# Antibody replacements at the surface of a GntR family regulator

The target is a GntR family transcriptional regulator from Streptomyces uncialis, possibly a single domain of it: MSYGPDDQIERDAPDAPYEQLAEILRARIARGDWKPDRALTAETRLSGEYKLSRPTIRRAIDALVDAGLVYRVPGRGAFVTARGAGGDT

The starting binder is an antibody Fv with heavy and light variable domains: VH: EVQLVESGGGLVQPGGSLRLSCAASGYSLRHANINWVRQAPGKGLEWVGDIIIFFDYTNYNQNFKDRFTISRDKSKNTAYLQMNSLRAEDTAVYYCARLVVLKLGQIALGYWGQGTLVTVSS VL: DIQMTQSPSSLSASVGDRVTITCRASESVSGLYGNGLNWFQQKPGKAPKLLIYSASTLQSGVPSRFSGSGSGTDFTLTISSLQPEDFATYYCHQIGYSSAAFGQGTKVEIK

Here is the predicted structure of the unmutated complex.
């Protein structure tokens, strides 16, 4: 099961919502939705966009950090790494 | 303590196949980026490729892409290196290594296994 | 893919010597993420160990006699006063979006 950058969360699918979101966000990173000099969309806005709790959003972003695609800067948000940056960066 | 363990090495005939495994003790590799790196006897380190186990997202050194496949078992949190059409020059110690995120988004291969020896000989 | 060329391939030195190893990349490894160049130490029969990341930042636990510098395509690793435990092979390394490469290594031997 793979998710594209424009997919939505499927509540009745076997994958947990945070894992679905992690796949969607990885695809959005690969498409270049976020430039390396700017943070990813804020967690509160992602929560609204995907209709998921903030802890669920945070858990999806943590999976991307563990994968080496994203890093956090306290007070400034999450950013893509060199491995996460697509061809547009 | 984080320990990566490679397994599956051994003696194989030219033209044969072998699958190596990389697993961890004491923590989960579920979302990890695992790299395969080899070193022929008396030679330098050579990057083979990597995989993010959860996403099944892979990258390859182009020199290996036609004969080597990196894969995983998501339920076992294990990465694999499938090597086909093996040649004598593929004789090497094969390491797995975990990519880590360091200060300000810098990335490096921070954890390494001890390697598994593959010998391709008649 | 970026090619990494180290120099020299080997050197002989005495305890207390200053040792300099260079690494040249075929394309710039500097950019928005800073310098994407790492240095590893490897002793016989052991896995490589990260010494320096981002060209000049020492990994935790690495002695201050190690230092790194450079940007763009040209990088150096310096050991200011060689110790017996520093006789090893050293590798530069970079990680890009879909690729990675090591230099061919520099073996530091006792004179």
């Amino acid at each position: 099961m793979s998710y594209g950058p424009d997919d939505q969360i499927e509540r009745d699918a076997p994958d947990a919502p945070y894992e679905q979101l992690a796949e969607i966000l990885r695809a959005r990173i690969a498409r270049g939705d976020w430039k390396p000099d700017r943070a990813l969309t804020a967690e509160t806005r992602l929560s609204g966009e995907y209709k998921l709790s903030r802890p669920t959003i945070r858990r999806a972003i943590d999976a991307l950090v563990d994968a080496g695609l994203v890093y956090r800067v306290p007070g400034r948000g999450a950013f893509v790494t060199a491995r996460g940056a697509g061809g547009d960066t | 303590e984080v320990q990566l363990v490679e397994s599956g090495g051994g003696l194989v005939q030219p033209g044969g196949s072998l699958r190596l495994s990389c697993a961890a003790s004491g923590y989960s590799l579920r979302h990890a980026n695992i790299n395969w790196v080899r070193q022929a006897p008396g030679k330098g380190l050579e990057w083979v490729g990597d995989i993010i186990i959860f996403f099944d997202y892979t990258n390859y050194n182009q020199n290996f892409k036609d004969r080597f496949t990196i894969s995983r078992d998501k339920s076992k949190n294990t990465a694999y290196l499938q090597m086909n059409s093996l040649r004598a020059e593929d004789t090497a110690v094969y390491y797995c290594a975990r990519l880590v995120v360091l200060k300000l988004g810098q990335i490096a291969l921070g954890y390494w296994g001890q390697g598994t020896l593959v010998t391709v000989s008649s | 893919d970026i090619q990494m060329t180290q120099s020299p391939s080997s050197l002989s030195a005495s305890v207390g010597d200053r040792v300099t190893i260079t690494c040249r990349a075929s394309e710039s490894v500097s950019g928005l993420y800073g310098n994407g160049l790492n240095w590893f130490q490897q002793k016989p029969g052991k896995a490589p160990k990260l010494l320096i990341y981002s060209a000049s930042t020492l990994q935790s636990g690495v002695p201050s006699r190690f230092s790194g510098s450079g940007s763009g395509t040209d990088f150096t690793l310096t050991i200011s006063s060689l110790q017996p435990e520093d006789f090893a092979t050293y590798y530069c390394h970079q990680i890009g979006y879909s690729s990675a490469a090591f230099g061919q290594g520099t073996k530091v031997e006792i004179k």

Numbering is sequential along each chain. Binder residues are labelled heavy or light, and all others belong to the target. Every structure and binding outcome here is computed rather than measured.

The heavy chain covers a helical face bearing Glu19, Glu23, Arg26 and Ala67, where heavy Arg30 forms a salt bridge with Glu19. The light chain meets Pro36 and the target's C-terminal segment. There, Arg83 pairs with heavy Asp50 and hydrogen bonds to the CDR-L3 backbone.

## Candidate 1

Changing heavy leucine 99 to tryptophan and light tyrosine 33 to histidine gives a large predicted loss against the starting parent. The tryptophan rests against Gly68 and Arg83, which the leucine only grazes, but heavy Ile107 loses its packing on Arg83. In CDR-L1, the smaller histidine trades Pro36, Ala82 and Ala85 for Tyr71. Either crowding near Arg83 or the lost tyrosine contacts could be responsible.

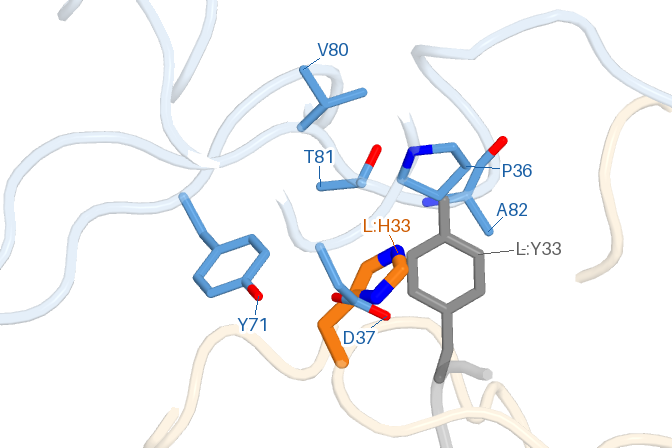
Light tyrosine 33 to histidine is shown near Pro36, Tyr71 and Ala82, with the superimposed old side chain gray, the new one orange and target residues blue. Each close-up shows one of several predicted models, with close polar atoms joined by dashes; the text follows the consensus of the predictions, so the two can differ.

## Candidate 2

With heavy phenylalanine 55 to tyrosine, heavy isoleucine 107 to asparagine and light tyrosine 97 to aspartate, the candidate comes out far behind in the prediction. Heavy Tyr55 keeps the same partners, while heavy Asn107 gives up the packing against Thr81 and Arg83. Light Asp97 bonds to the backbone of Gly87 and Asp88 but loses its own backbone bond to Arg83. A looser hold on Arg83 is a plausible cause.

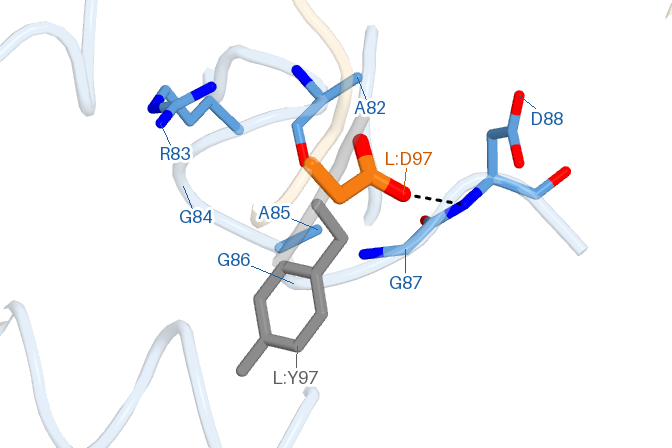
Light tyrosine 97 to aspartate is shown beside the target segment from Ala82 to Asp88.

## Candidate 3

Light tyrosine 97 to glutamine is predicted to stabilize the complex, and this candidate becomes the parent. The CDR-L3 residue leaves Gly84 but keeps its backbone bond to Arg83 and its contacts with Ala85 and Gly86. Light Ile95 now lies against Arg83, and heavy Arg30 against Glu19. A flexible, neutral side chain may fit this glycine-rich tail more easily than a ring.

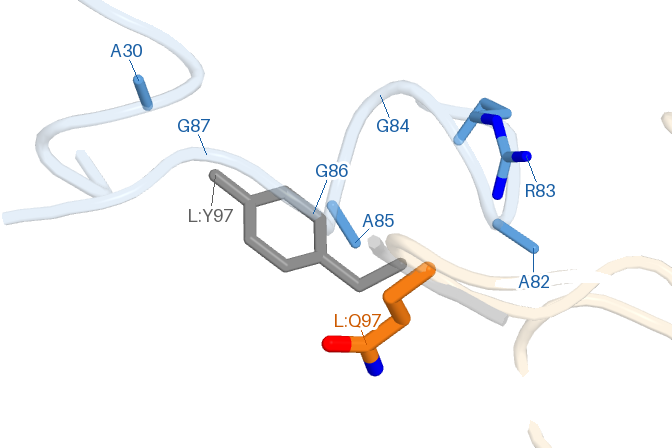
Light tyrosine 97 to glutamine is shown with Arg83, Gly84, Ala85 and Gly86.

## Candidate 4

Heavy arginine 30 to glycine produces a large predicted loss. The salt bridge and packing between this CDR-H1 position and Glu19 disappear. Heavy His31 also loses its contact with Tyr18 and its hydrogen bond to Glu19, and heavy Val101 leaves Tyr71. The arginine probably both complements the glutamate's charge and helps position its loop.

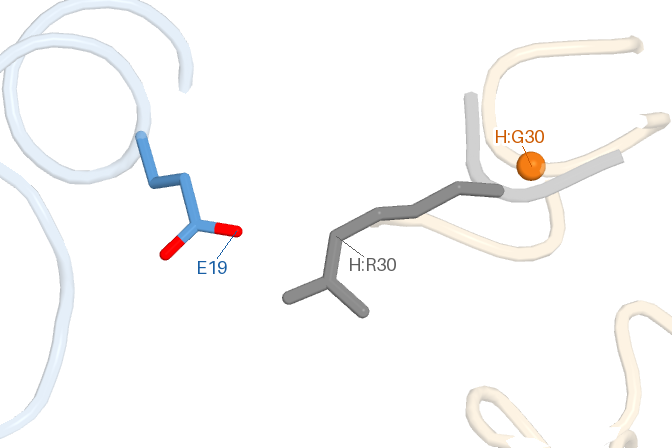
Heavy arginine 30 to glycine is shown opposite Glu19.

## Candidate 5

Heavy phenylalanine 55 to leucine with heavy aspartate 56 to glycine comes out ahead in the prediction, and both CDR-H2 replacements carry forward. The leucine retains Glu23 and Arg26 but releases Ala22, Leu64, Ala67 and Leu69. Heavy Phe54 gains Ala22 and Ala63, and heavy His31 bonds to Tyr18. Heavy position 56 has no lasting target contact before or after. The smaller leucine, the flexible glycine or both may let neighboring residues settle onto the helices.

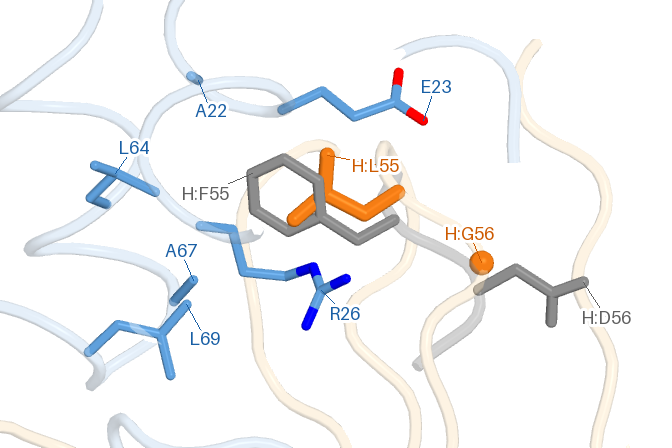
Heavy phenylalanine 55 to leucine and heavy aspartate 56 to glycine are shown with Ala22, Glu23 and Arg26.

## Candidate 6

Together, heavy asparagine 33 to glutamine, heavy leucine 55 to glutamate and heavy leucine 104 to phenylalanine are predicted to destabilize the complex strongly. Heavy Gln33 turns marginal contacts into packing on Ala67 and a hydrogen bond to Arg83, while heavy position 104 still only brushes Tyr71. Heavy Glu55 forms a salt bridge with Arg26 but sits close to the like-charged Glu23. That repulsion may outweigh the new bonds, especially as heavy Phe54 leaves Ala63 and light Ser99 loses its backbone bond to Arg83.

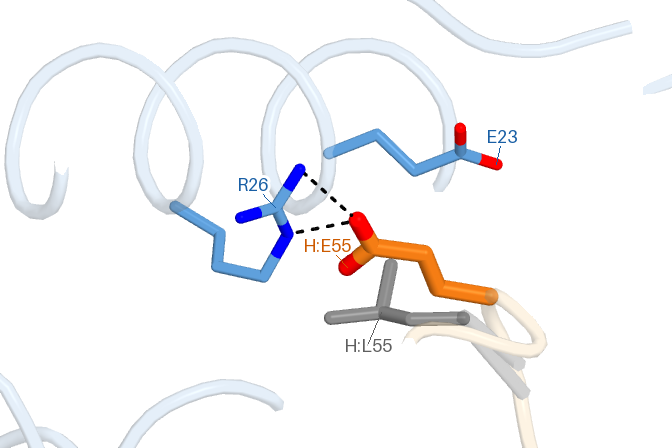
Heavy leucine 55 to glutamate is shown with Glu23 and Arg26.

## Candidate 7

Heavy phenylalanine 54 to tyrosine and heavy threonine 58 to serine yield a predicted loss. The tyrosine stays against Glu19 and hydrogen bonds to it and Asp15, but leaves Ala22 and Ala63. Neither residue at heavy position 58 engages the target steadily. Nonpolar packing on the alanines may be worth more than polar bonds that compete with water.

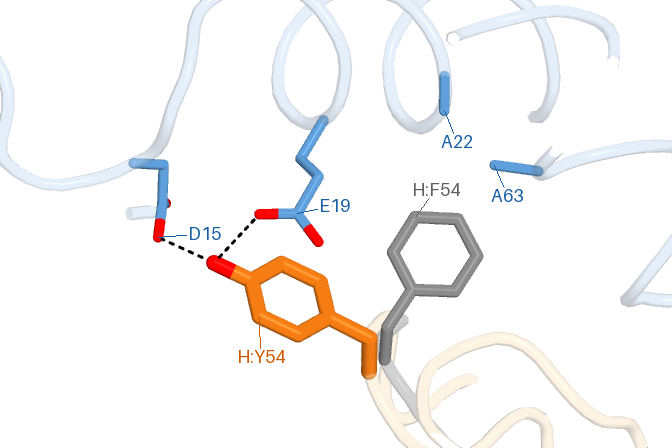
Heavy phenylalanine 54 to tyrosine is shown among Asp15, Glu19, Ala22 and Ala63.

## Candidate 8

Pairing heavy phenylalanine 54 to tyrosine with heavy isoleucine 107 to tryptophan puts the candidate far behind in the prediction. The tyrosine repeats its exchange of alanine contacts for hydrogen bonds. In CDR-H3, the tryptophan keeps Arg83 but moves from Thr81 to Ala82. Heavy His31 leaves Asp66, heavy Leu99 leaves Gly68, and light Gln97 loses its backbone bond to Arg83, suggesting that the bulky ring disturbs the surrounding fit.

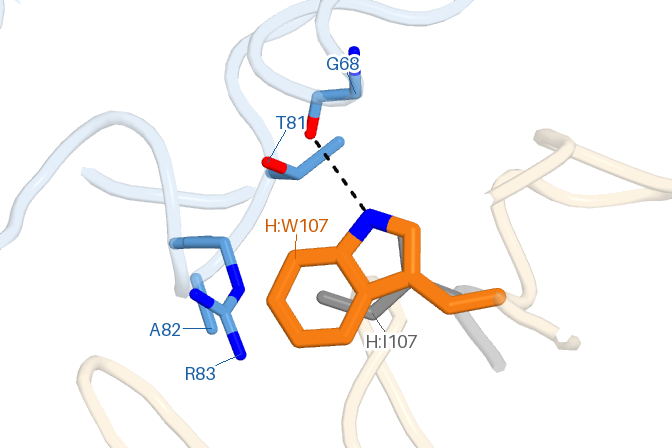
Heavy isoleucine 107 to tryptophan is shown with Gly68, Thr81, Ala82 and Arg83.

## Candidate 9

Heavy tyrosine 57 to histidine, heavy leucine 104 to phenylalanine and heavy isoleucine 107 to leucine give a predicted gain, and all three enter the parent. Heavy His57 stays against Arg26, exchanges a hydrogen bond to the Gly87 backbone for one to Arg26, and reaches Asp88. Heavy Leu107 keeps Thr81 and Arg83 and takes over Gly68 from heavy Leu99. Heavy Phe104 still scarcely meets Tyr71. The contacts point toward the histidine or leucine, but neither is tested alone.

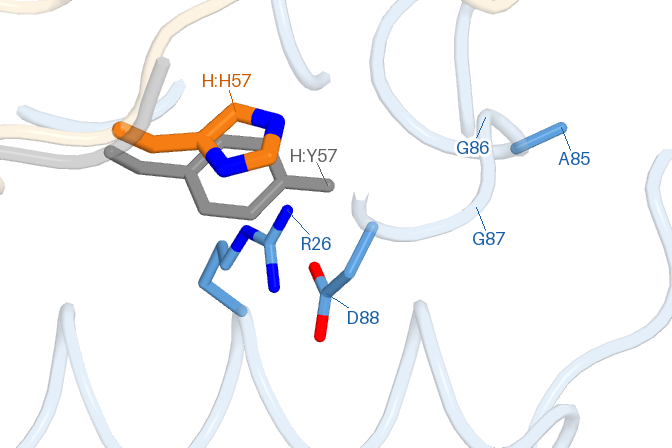
Heavy tyrosine 57 to histidine is shown with Arg26, Gly87 and Asp88.

## Candidate 10

The combination of heavy arginine 30 to methionine, heavy glycine 105 to tyrosine and light serine 98 to valine brings a large predicted loss. Heavy Tyr105 gains packing on Tyr71 and Val73, and light Val98 on Gly86. However, the uncharged methionine cannot keep the Glu19 salt bridge, and heavy His31 again loses its bond to Glu19. Heavy Lys74 in the framework pairs with that glutamate instead, apparently without compensating.

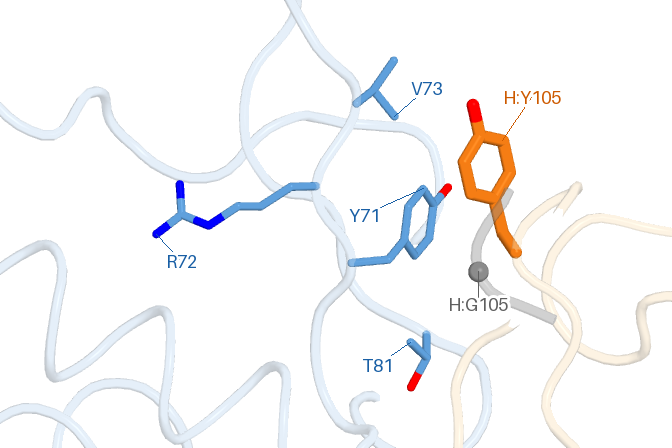
Heavy glycine 105 to tyrosine is shown near Tyr71, Val73 and Thr81.

## Candidate 11

Light serine 98 to arginine comes out about level in the prediction, so the parent stays. Where the serine only skims Arg83 and Thr89, the arginine bonds to the backbone of Gly86 and Gly87 and lies against Gly86 and Thr89. Heavy His57 meanwhile loses Asp88. Extra bonds to a probably mobile tail may offer little net benefit.

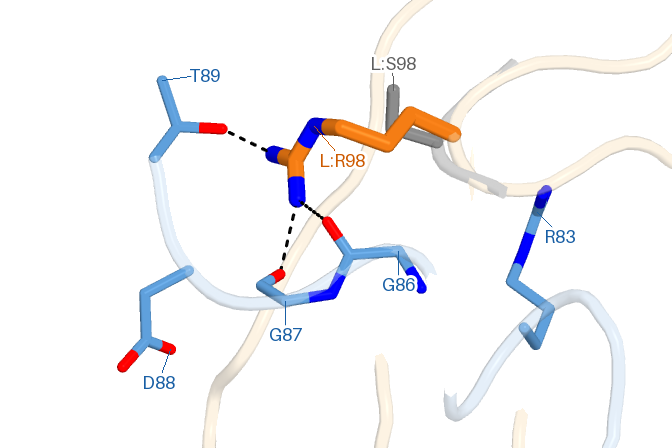
Light serine 98 to arginine is shown beside Gly86, Gly87 and Thr89.

## Candidate 12

Heavy alanine 32 to tyrosine and heavy asparagine 33 to alanine leave predicted stability essentially unchanged, and neither is kept. The tyrosine firms up a faint contact with Asp66. The alanine remains at the fringe of Asp66 and Ala67 and no longer approaches Arg83. These CDR-H1 changes may be individually minor or may cancel.

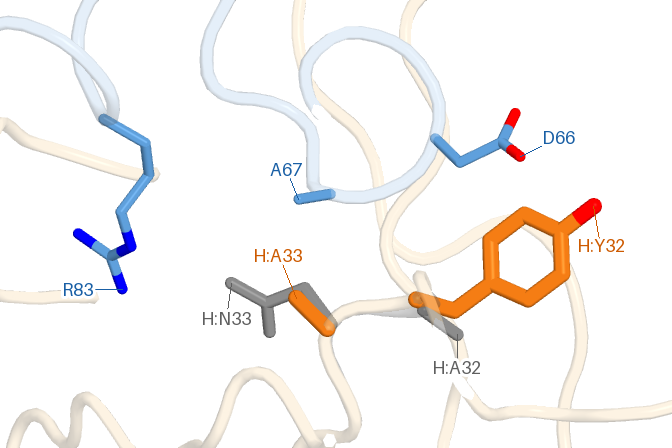
Heavy alanine 32 to tyrosine and heavy asparagine 33 to alanine are shown with Asp66, Ala67 and Arg83.

## Candidate 13

Heavy asparagine 33 to leucine, heavy histidine 57 to tyrosine and light leucine 32 to asparagine give no clear predicted gain or loss, and the parent is retained. Heavy Leu33 settles against Arg83. Heavy Tyr57 switches its hydrogen bond from Arg26 to Glu23 and leaves Asp88, while light Asn32 keeps Pro36 but drops Asp37. Light Gln97 gains Ala82 as heavy Leu107 loses Gly68. The exchanges seem to balance, so histidine is not essential in this setting.

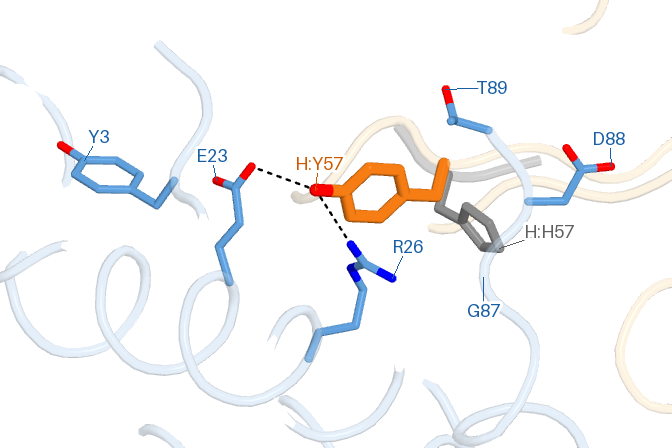
Heavy histidine 57 to tyrosine is shown with Glu23, Arg26 and Asp88.

## Candidate 14

Heavy aspartate 50 to serine with light leucine 32 to methionine is predicted to destabilize the complex. The salt bridge to Arg83 vanishes, and the methionine holds Asp37 but not Pro36. The binder shifts, bringing heavy Asn33 onto Ala67 and light Ile2 onto Ala85. Heavy Leu107 and light Ile95 both leave Arg83, and heavy His57 leaves Asp88. The aspartate probably helps organize the pocket around Arg83, although its effect is not isolated.

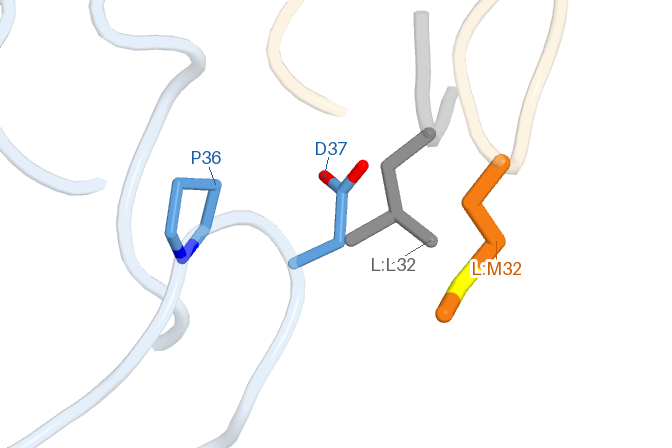
Light leucine 32 to methionine is shown beside Pro36 and Asp37.

## Candidate 15

Heavy leucine 55 to tyrosine comes out behind in the prediction. The ring keeps Glu23 and Arg26 and adds Ala22, but heavy Phe54 loses that alanine, and heavy His31 loses its hydrogen bonds to Tyr18 and Glu19. This partly reverses the rearrangement in candidate 5 and suggests that an aromatic ring here gains contact at its neighbors' expense.

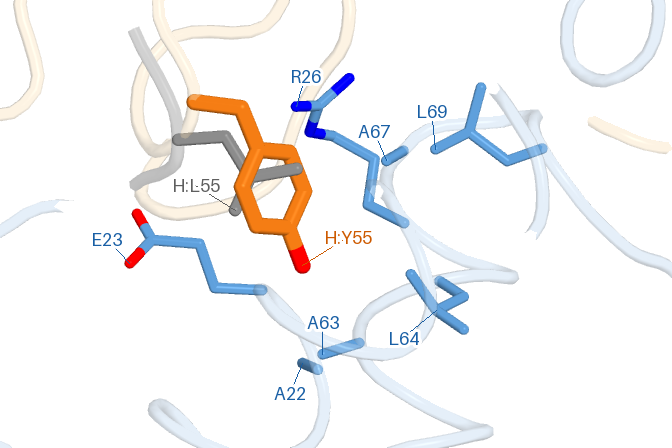
Heavy leucine 55 to tyrosine is shown with Ala22, Glu23 and Arg26.

## The resulting design and the target's preferences

Candidate 9 is the best design overall and comes out far ahead of the start in the prediction, with a confidently modelled interface. It carries light Gln97 and heavy Leu55, Gly56, His57, Phe104 and Leu107.

Its sequence is: VH: EVQLVESGGGLVQPGGSLRLSCAASGYSLRHANINWVRQAPGKGLEWVGDIIIFLGHTNYNQNFKDRFTISRDKSKNTAYLQMNSLRAEDTAVYYCARLVVLKFGQLALGYWGQGTLVTVSS VL: DIQMTQSPSSLSASVGDRVTITCRASESVSGLYGNGLNWFQQKPGKAPKLLIYSASTLQSGVPSRFSGSGSGTDFTLTISSLQPEDFATYYCHQIGQSSAAFGQGTKVEIK

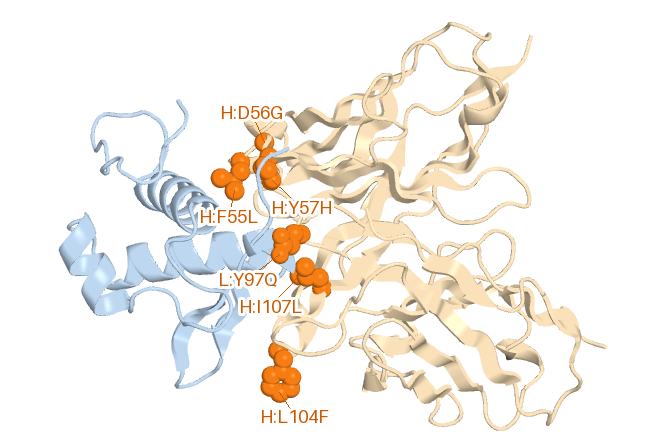
The whole final complex is shown with the target pale blue, the binder pale orange and side chains that differ from the start as orange spheres.

The predictions favor complementary charges at two anchors. Heavy Arg30 pairs with Glu19, supported by hydrogen bonds from heavy His31. Heavy Asp50 pairs with Arg83, which is also enclosed by aliphatic heavy Leu107 and light Ile95 and by the backbone of light Gly96 and Ser99. On the helical face, the favored arrangement is a nonpolar ring at heavy 54, a leucine followed by glycine at heavy 55 and 56, and a hydrogen-bonding ring at heavy 57. Near the target's tail, neutral glutamine is preferred at light 97.

The predictions argue against removing either anchor's charge or placing tyrosine at heavy 55. Less certainly, because they occur only in combinations, they also disfavor tyrosine at heavy 54, acids at heavy 55 or light 97, tryptophan at heavy 99, and tryptophan or asparagine at heavy 107. New peripheral contacts are not expected to repay a weakened hold on Glu19 or Arg83.